# Design review: a nanobody against a bacterial DUF1093 domain-containing protein

Target, a DUF1093 domain-containing protein: MAYSYTNSKGNTYYLHKKDTQLKNGRTQTIYFFAKTVRDDDSLDSVPAGYQVSESKNGLPVLKKAAG
Starting nanobody, 126 residues: QVQLVESGGGLVQAGGSLRLSCAVSGRTFSVKNVGWFRQAPGKEREFVATIWLSDDDTLYADSVKGRFTISRDTAKNMVFLQMNSLKIEDTALYYCAVNLFGRVAVVDDDDIYAYWGQGTQVTVSS

Computed backbone of the complex, before any changes:
């Protein structure tokens, strides 16, 4: 089941990841929130070391957790 | 390719204000957001703030929220960081950086930023 976050404005987003290739050839995992679920890319939990926060406009973001 | 030049750093007393500028040039239409980071001597580089260029949405690190304001001038491809109520712990080399990926969830990880400026020094004294 995809991790969902309902923002302060009542909109619900689902967490996903995808791997993308950087200019130096390394693969970087990119996380994103979307309003629909793609089962193949969805995550069921927030990655370790991150916490969910909101941007000014209410988009959920992942911030590094305080140490 | 995108080029970034920071300016506006200097020496300021605690409680004072400074405004940093980031001039963005080159293939600027590919830039999704501009972030500010800072690095104090002996510490890891840390996220300060970002602005998304599509809708001027913003995000701040908790340590600067309420004191710093990020903004931009679309006509001049300039991004600004207004720093108020400066503290000694704000002393650092400040960098701007650009993300070319889509609307990513993790914006405070410096690995996602493709291009960086050389930095501008901010020194806060008592």
């Amino acid at each position: 089941m995809a991790y969902s976050y309902t923002n302060s404005k009542g909109n619900t987003y689902y967490l996903h990841k995808k791997d993308t290739q950087l200019k130096n050839g390394r693969t970087q995992t990119i996380y994103f929130f979307a309003k629909t679920v793609r089962d193949d890319d969805s995550l069921d939990s927030v990655p370790a070391g991150y916490q969910v926060s909101e941007s000014k406009n209410g988009l959920p973001v992942l911030k590094k957790a305080a140490g | 390719q995108v080029q970034l030049v920071e300016s506006g750093g200097g020496l300021v007393q605690a409680g004072g204000s400074l405004r940093l500028s980031c001039a963005v040039s080159g293939r600027t239409f590919s830039v999704k957001n501009v972030g500010w980071f800072r690095q104090a001597p002996g510490k890891e580089r840390e996220f300060v703030a970002t602005i998304w260029l599509s809708d001027d949405d913003t995000l701040y690190a908790d340590s600067v929220k309420g004191r710093f304001t990020i903004s931009r001038d679309t006509a001049k491809n300039m991004v600004f960081l207004q720093m108020n109520s400066l503290k000694i712990e704000d002393t650092a080399l400040y960098y701007c950086a650009v993300n070319l990926f889509g609307r990513v969830a993790v914006v405070d990880d410096d690995d996602i930023y493709a291009y960086w400026g050389q930095g501008t020094q901010v020194t806060v004294s008592s």

The site on the target is mostly strand. One stretch runs from Gln28 to Ala34 and is rich in aromatic and aliphatic side chains; another, Ser53 to Lys64, mixes polar residues with Leu59, Val61 and Leu62 and ends in two lysines. Thr20, Leu22, Lys23 and Tyr50 complete the surface. The starting nanobody met it with two loops. From CDR2, Trp52, Asp57, Thr58 and Leu59 covered the Ser55 to Val61 region, with Asp62 just beyond the loop in a salt bridge to Lys63. From CDR3, Phe101, Val104, Ala105 and Val106 lay against the hydrophobic strands, while Asp108 and Tyr115 reached lysines.

All structures and binding changes here were computed with a structure prediction model; nothing was measured in the lab. Residue numbers simply count along each chain. Each design was compared with the baseline, the best design up to that point.

1. The first design carried two mutations, glycine in place of Asp55 in CDR2 and methionine in place of Asp111 in CDR3. Given this pair, the model expected binding that was essentially unaltered, and the baseline stayed as it was. Asp55 had sat at the edge of the target's Asn57, and Gly55 did the same. Asp111 had been near Arg26 and Gln28; Met111 kept only a light touch on Gln28. Nearby, the binder's Trp52 picked up packing on Leu59 as Arg103 lost it. Neither original side chain had much contact to lose, which probably explains the small effect.

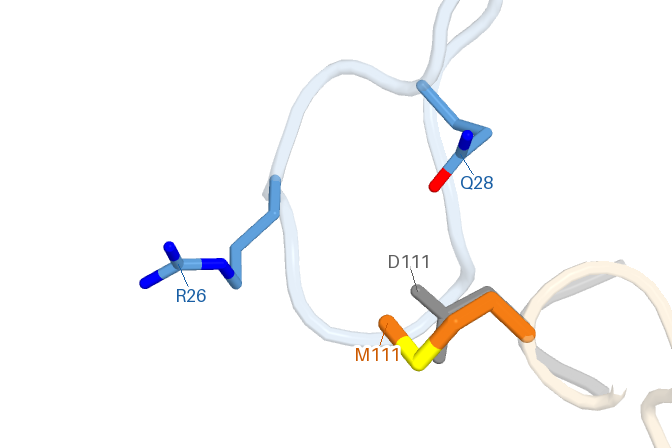
Methionine in place of Asp111 on the binder (orange, with the old side chain in gray), near Arg26 and Gln28 of the target (blue). Here and below, any dashes link polar atoms that lie close in one sampled model; the text counts only contacts that most of the models share.

2. The next design had threonine in place of Val106, in CDR3. With this mutation, the binder's affinity for the target was predicted to rise, and the design became the new baseline. Val106 had packed on Tyr31, Tyr50 and Leu62 of the target, and Thr106 packed on the same three. The two side chains are close in size, but threonine is more polar. The listed contacts do not explain the gain.

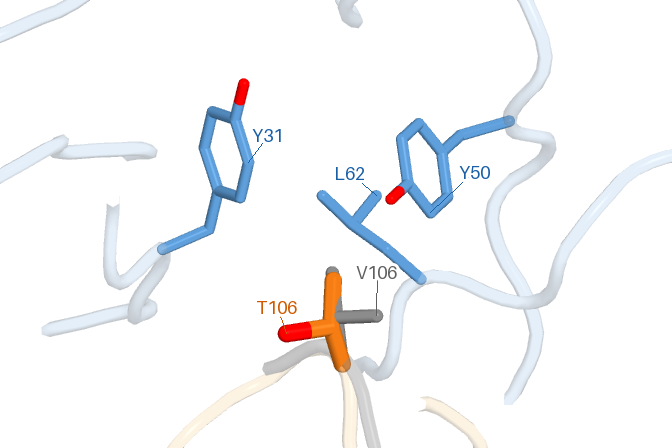
Threonine in place of Val106, beside Tyr31, Tyr50 and Leu62 of the target.

3. Two phenylalanines came next, one in place of Asp55 in CDR2 and one in place of Ala105 in CDR3. In this double variant, predicted recognition of the target was far poorer than in the baseline, which was kept. Asp55 had made only marginal contact with Asn57. Ala105 was much more involved, pairing backbone to backbone with Tyr31 and Leu62 and packing on Tyr31, Phe32, Phe33 and Leu62. The model could not place the variant reliably on the site. Phenylalanine may be too large for the space alanine filled, although the two mutations were not separated.

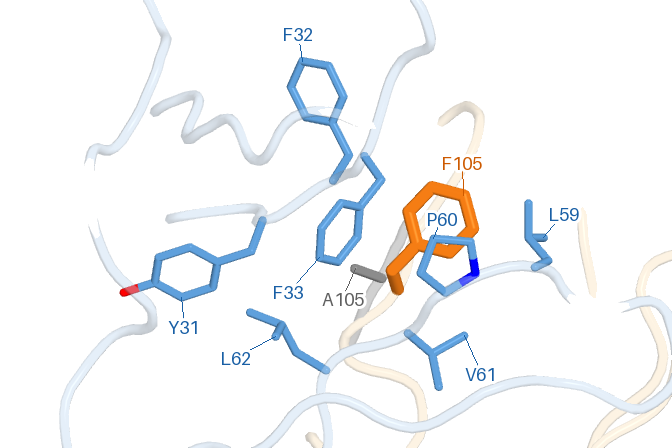
Phenylalanine in place of Ala105, with Tyr31, Phe32, Phe33, Leu59, Val61 and Leu62 among the target residues shown.

4. This design put alanine in place of Asp108, in CDR3. Against the target, the variant was predicted to perform better than the baseline and so replaced it. The Asp108 side chain had hydrogen-bonded to the backbone of the target's Lys64; Ala108 had no lasting contact. In exchange, the binder's neighboring Asp109 gained a hydrogen bond to Tyr50 and packed against it. That new contact may have more than repaid the lost one.

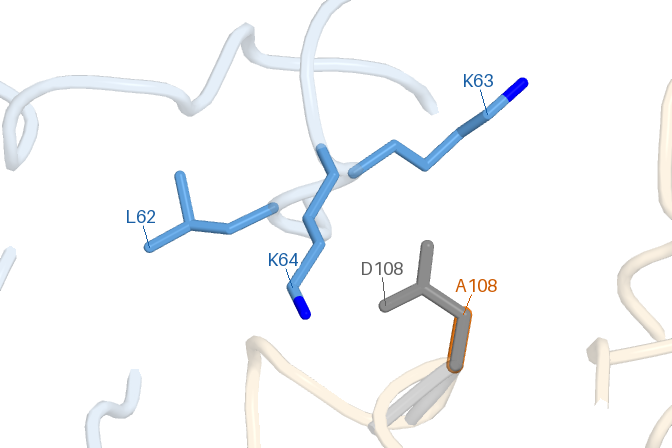
Alanine in place of Asp108, near Leu62, Lys63 and Lys64 of the target.

5. Histidine in place of Asp55 in CDR2 was combined with proline in place of Ile112 in CDR3. For this variant, the model predicted affinity greatly decreased relative to the baseline, which was retained. Asp55 had lain close to Asn57, and Ile112 close to Gln28 and Ile30, neither with substantial contact. The variant had no dependable bound arrangement. Proline restricts the backbone and could have disturbed CDR3, but the pair was tested only together, so the fault cannot be assigned.

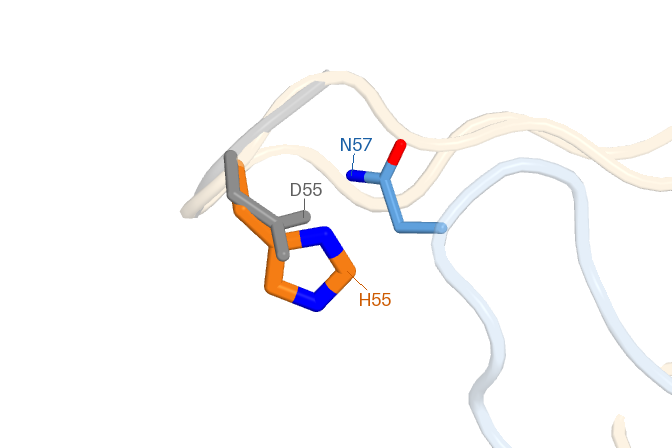
Histidine in place of Asp55, laid onto the earlier design's pose near Asn57 of the target.

6. Here tyrosine stood in place of Ile112, in CDR3. Given this mutation, the model expected binding that was diminished, and the baseline did not change. Ile112 had only grazed Gln28 and Ile30. Tyr112 packed on Gln28, Thr29 and Ile30, and its side chain hydrogen-bonded to the backbone of Thr29. Elsewhere on the binder, Val107 gained packing on Val61, and Asp109 gained a salt bridge with Lys64 but lost its packing on Tyr50. The contacts gained make the result surprising; the bulkier side chain may have cost the loop a better arrangement.

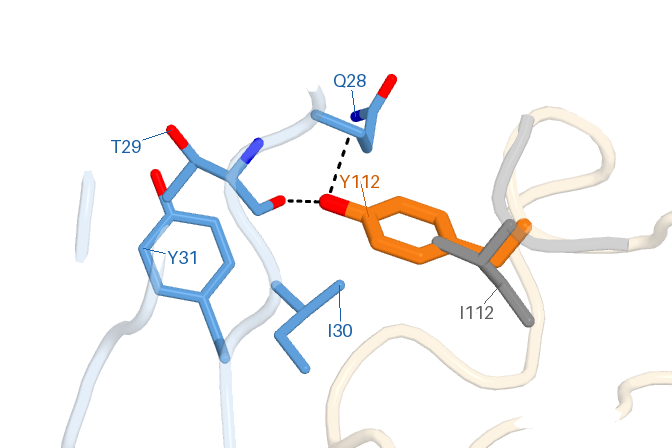
Tyrosine in place of Ile112, against Gln28, Thr29, Ile30 and Tyr31 of the target.

7. The following design had tyrosine in place of Asp111, in CDR3. With this mutation, the binder's affinity was predicted to hold steady, and the baseline stood. Asp111 had been close to Leu22 and Gln28 without really engaging either, whereas Tyr111 packed on Gln28. One extra contact with a polar side chain at the margin of the site was apparently worth little.

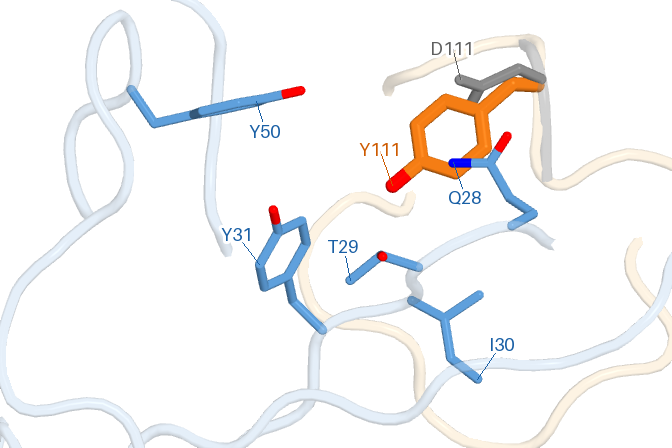
Tyrosine in place of Asp111, near Gln28, Thr29, Ile30, Tyr31 and Tyr50 of the target.

8. In CDR2, serine was put in place of Asp57. In this variant, predicted recognition of the target was much poorer than in the baseline, which was carried forward. Asp57 had hydrogen-bonded to Ser55 and to the backbone of Lys56 and Asn57, while packing on Asn57. Ser57 kept all of this except the bond to the Lys56 backbone, and the binder's Asp55 added a hydrogen bond to Asn57. So large a drop from so small a change in contacts suggests that the negative charge itself matters beside Lys56.

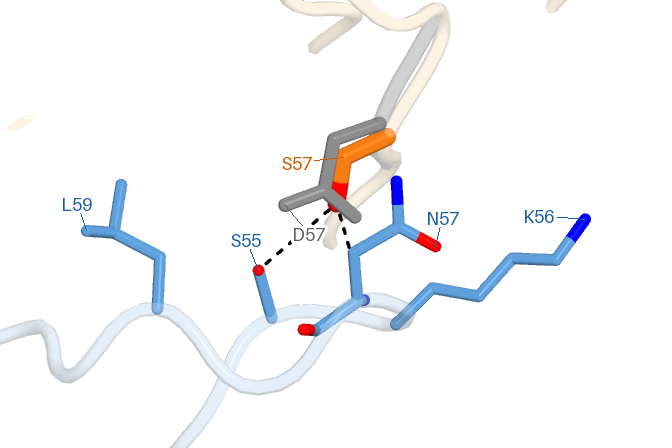
Serine in place of Asp57, near Ser55, Lys56, Asn57 and Leu59 of the target.

9. Near the end of CDR3, serine took the place of Tyr115. Against the target, this variant was predicted to perform on par with the baseline, which remained in use. In the starting design Tyr115 had hydrogen-bonded to Lys23, but in the baseline by this stage it was merely close to that lysine. Ser115 made no lasting contact. There was probably little left at this position to lose.

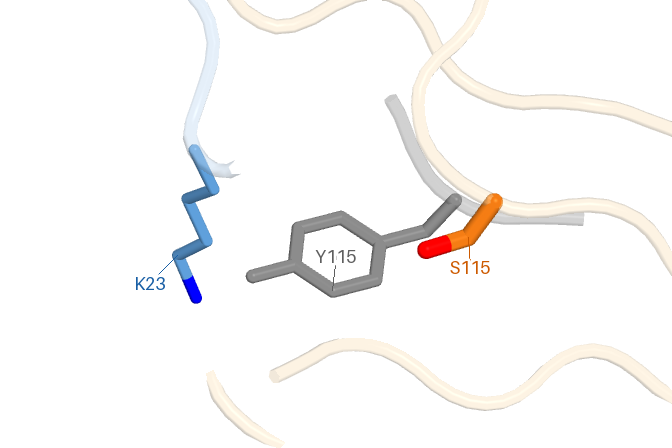
Serine in place of Tyr115, near Lys23 of the target.

10. Back in the middle of CDR3, the mutation was serine in place of Ala105. For this variant, the model predicted affinity decreased relative to the baseline, which was kept. Ser105 preserved the backbone pairing with Tyr31 and Leu62 and the packing on Phe32 and Phe33. It lost the packing on Tyr31 and Leu62, while its side chain gained a hydrogen bond to the backbone of Phe33. A polar group is likely a poor match for such hydrophobic surroundings, even with that bond.

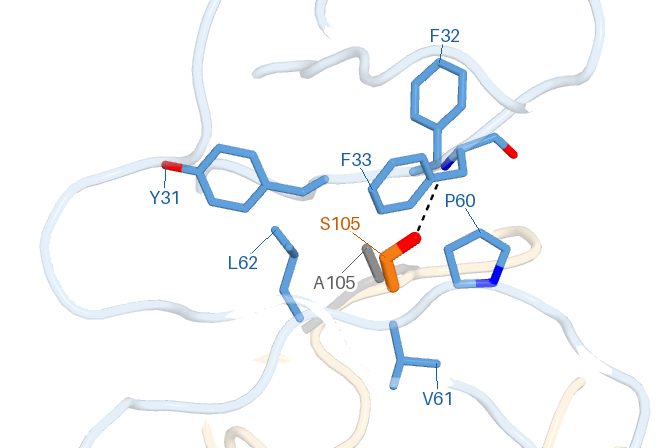
Serine in place of Ala105, among target residues including Tyr31, Phe32, Phe33 and Leu62.

11. Position 115 was revisited with glutamine in place of Tyr115. Given this mutation, the model expected binding that was unaltered, and the baseline was unchanged. The tyrosine's loose approach to Lys23 disappeared, and Gln115 put no stable contact in its place. As with serine, the likely reason is that the side chain contributed little here.

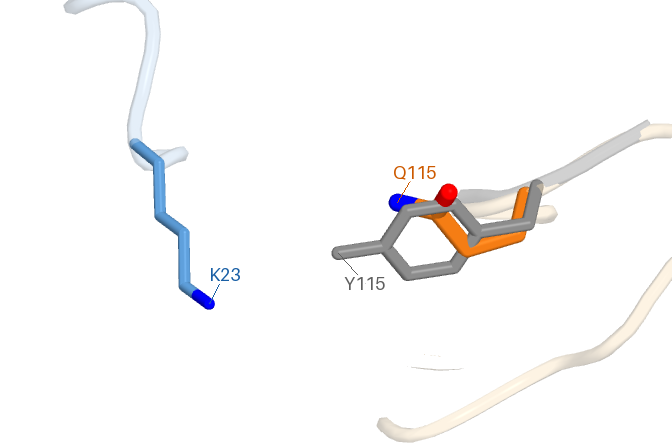
Glutamine in place of Tyr115, near Lys23 of the target.

12. Glutamine was also tried in place of Asp111, in CDR3. With this mutation, the binder's affinity was predicted to stay level, and the baseline was retained. Asp111 had hovered near Leu22 and Gln28; Gln111 hovered near Gln28 and Tyr50. The backbone of the binder's Tyr60 also regained a hydrogen bond to Lys63 that the starting design had shown. Exchanging one light contact for another would be expected to change little.

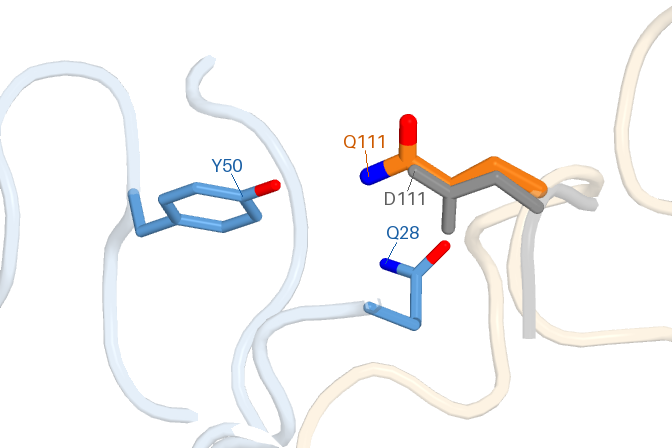
Glutamine in place of Asp111, near Gln28 and Tyr50 of the target.

13. Threonine was then put in place of Asp57, in CDR2. In this variant, predicted recognition of the target was far poorer than in the baseline, which stayed in place. Asp57 had held Ser55, Lys56 and Asn57 through its hydrogen bonds and packed on Asn57. With Thr57 the model offered no trustworthy placement, so replacement contacts cannot be described. Threonine, like serine, lacks the negative charge, which may again be the reason.

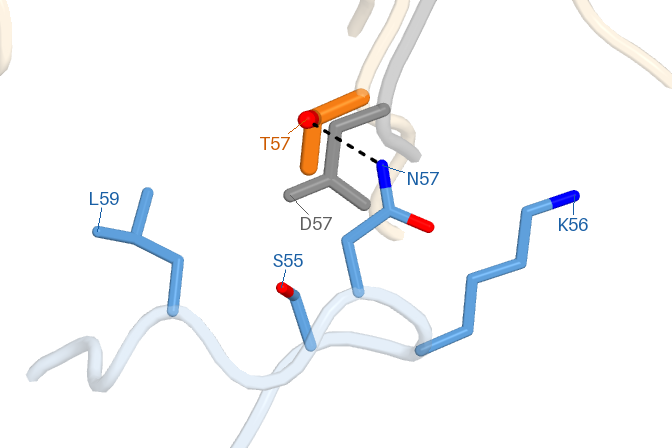
Threonine in place of Asp57, near Ser55, Lys56, Asn57 and Leu59 of the target.

14. Two adjacent CDR3 positions changed together, with glycine in place of Ala105 and phenylalanine in place of Thr106. Against the target, this variant was predicted to perform far worse than the baseline, which was left alone. Ala105 had packed on Tyr31, Phe32, Phe33 and Leu62 as well as pairing through its backbone, and Thr106 had packed on Tyr31, Tyr50 and Leu62. The predicted binding arrangement was lost. Glycine removes a side chain and adds flexibility while phenylalanine adds bulk; either could be responsible.

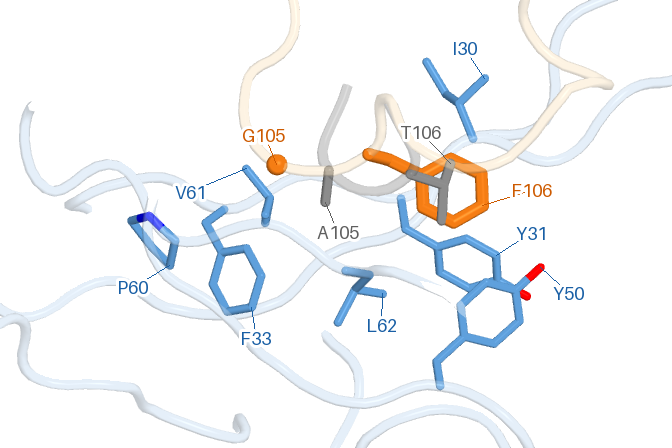
Glycine in place of Ala105 and phenylalanine in place of Thr106, near target residues including Tyr31, Phe33, Tyr50 and Leu62.

15. This design paired phenylalanine in place of Leu59 in CDR2 with alanine in place of Gly102 in CDR3. For this variant, the model predicted affinity increased relative to the baseline, and the design took over that role. Leu59 had packed on Val61 alone; Phe59 packed on Ser53, Glu54, Ser55 and Val61. Neither Gly102 nor Ala102 had a steady contact with the target. The larger aromatic surface at position 59 is the likelier source of the gain, but a share from Ala102 cannot be excluded.

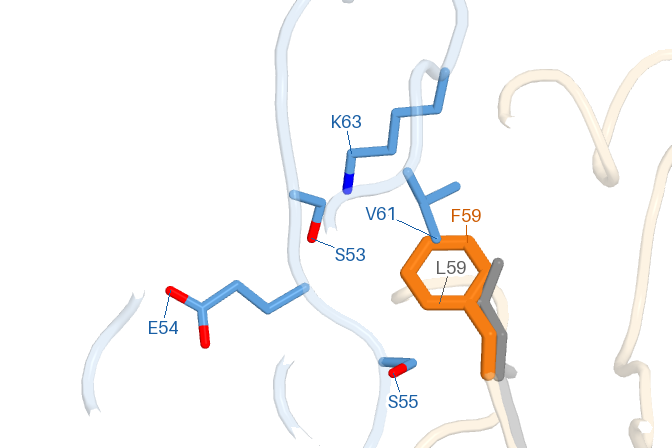
Phenylalanine in place of Leu59, near Ser53, Glu54, Ser55, Val61 and Lys63 of the target.

16. Two CDR3 mutations followed, alanine in place of Arg103 and lysine in place of Ala105. Given this pair, the model expected binding that was severely diminished, and the baseline was kept. Arg103 had been near Tyr31, Phe32, Phe33 and Ala34 without firm contact, while Ala105 was closely packed on the first three and on Leu62. The model found no convincing pose for the variant. A long, charged lysine would be expected to suit that hydrophobic setting badly, though the loss of Arg103 was not tested by itself.

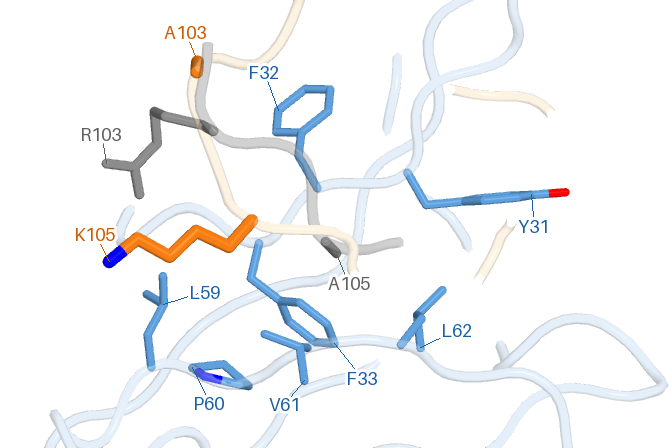
Alanine in place of Arg103 and lysine in place of Ala105, with Tyr31, Phe32, Phe33 and Leu62 among the target residues shown.

17. The mutation here was isoleucine in place of Phe59, in CDR2. With it, the binder's affinity for the target was predicted to fall, and the baseline was not replaced. Ile59 still packed on Ser55 and Val61 but no longer on Ser53 or Glu54. The binder's Trp52 gained packing on Val61, which did not make up the difference. The smaller, non-aromatic side chain probably covers too little of the target.

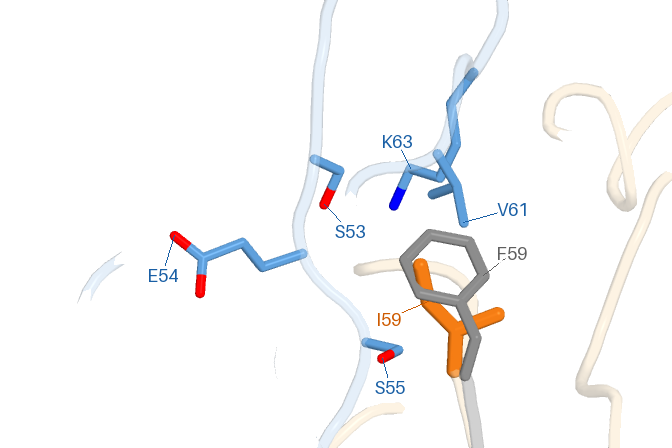
Isoleucine in place of Phe59, near Ser53, Glu54, Ser55, Val61 and Lys63 of the target.

The best design was therefore the one from the fifteenth trial. It differed from the start by Phe59, Ala102, Thr106 and Ala108, and its predicted binding was far better.

Final nanobody: QVQLVESGGGLVQAGGSLRLSCAVSGRTFSVKNVGWFRQAPGKEREFVATIWLSDDDTFYADSVKGRFTISRDTAKNMVFLQMNSLKIEDTALYYCAVNLFARVATVADDDIYAYWGQGTQVTVSS

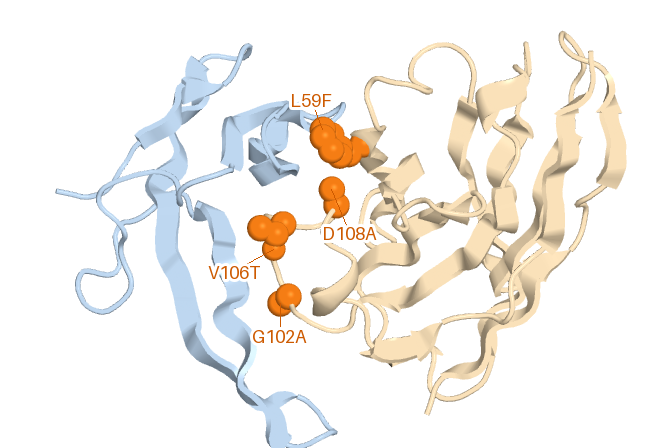
The whole final complex, with the target in pale blue, the binder in pale orange and the side chains that differ from the start as orange spheres.

## What this target wants from a binder

The predictions favor a CDR2 that brings a negative charge and an aromatic face to the Ser53 to Val61 region. Aspartate at position 57 should be kept, since both serine and threonine there were predicted to be far worse. Phenylalanine at 59 was preferred to isoleucine, and probably to leucine, though that comparison also included Ala102.

In CDR3, position 105 calls for something small and nonpolar against Tyr31, Phe32, Phe33 and Leu62. Serine alone was predicted to weaken binding; phenylalanine, glycine and lysine all accompanied large losses, but each alongside a second mutation. Threonine is favored over valine at 106, and alanine over aspartate at 108, where Asp109 can then engage Tyr50. At 112, isoleucine was preferred to tyrosine, even though tyrosine made more contacts. Proline there is a doubtful choice, having been tested only in a pair.

Positions 111 and 115 tolerated every replacement tried, so they offer room for changes made for other reasons. Position 55 remains uncertain, because its mutations always came with another. Trp52, Thr58, Asp62, Phe101 and Val104 also touch the target in the final model. None was mutated, so keeping them is a caution based on their contacts, not a tested lesson.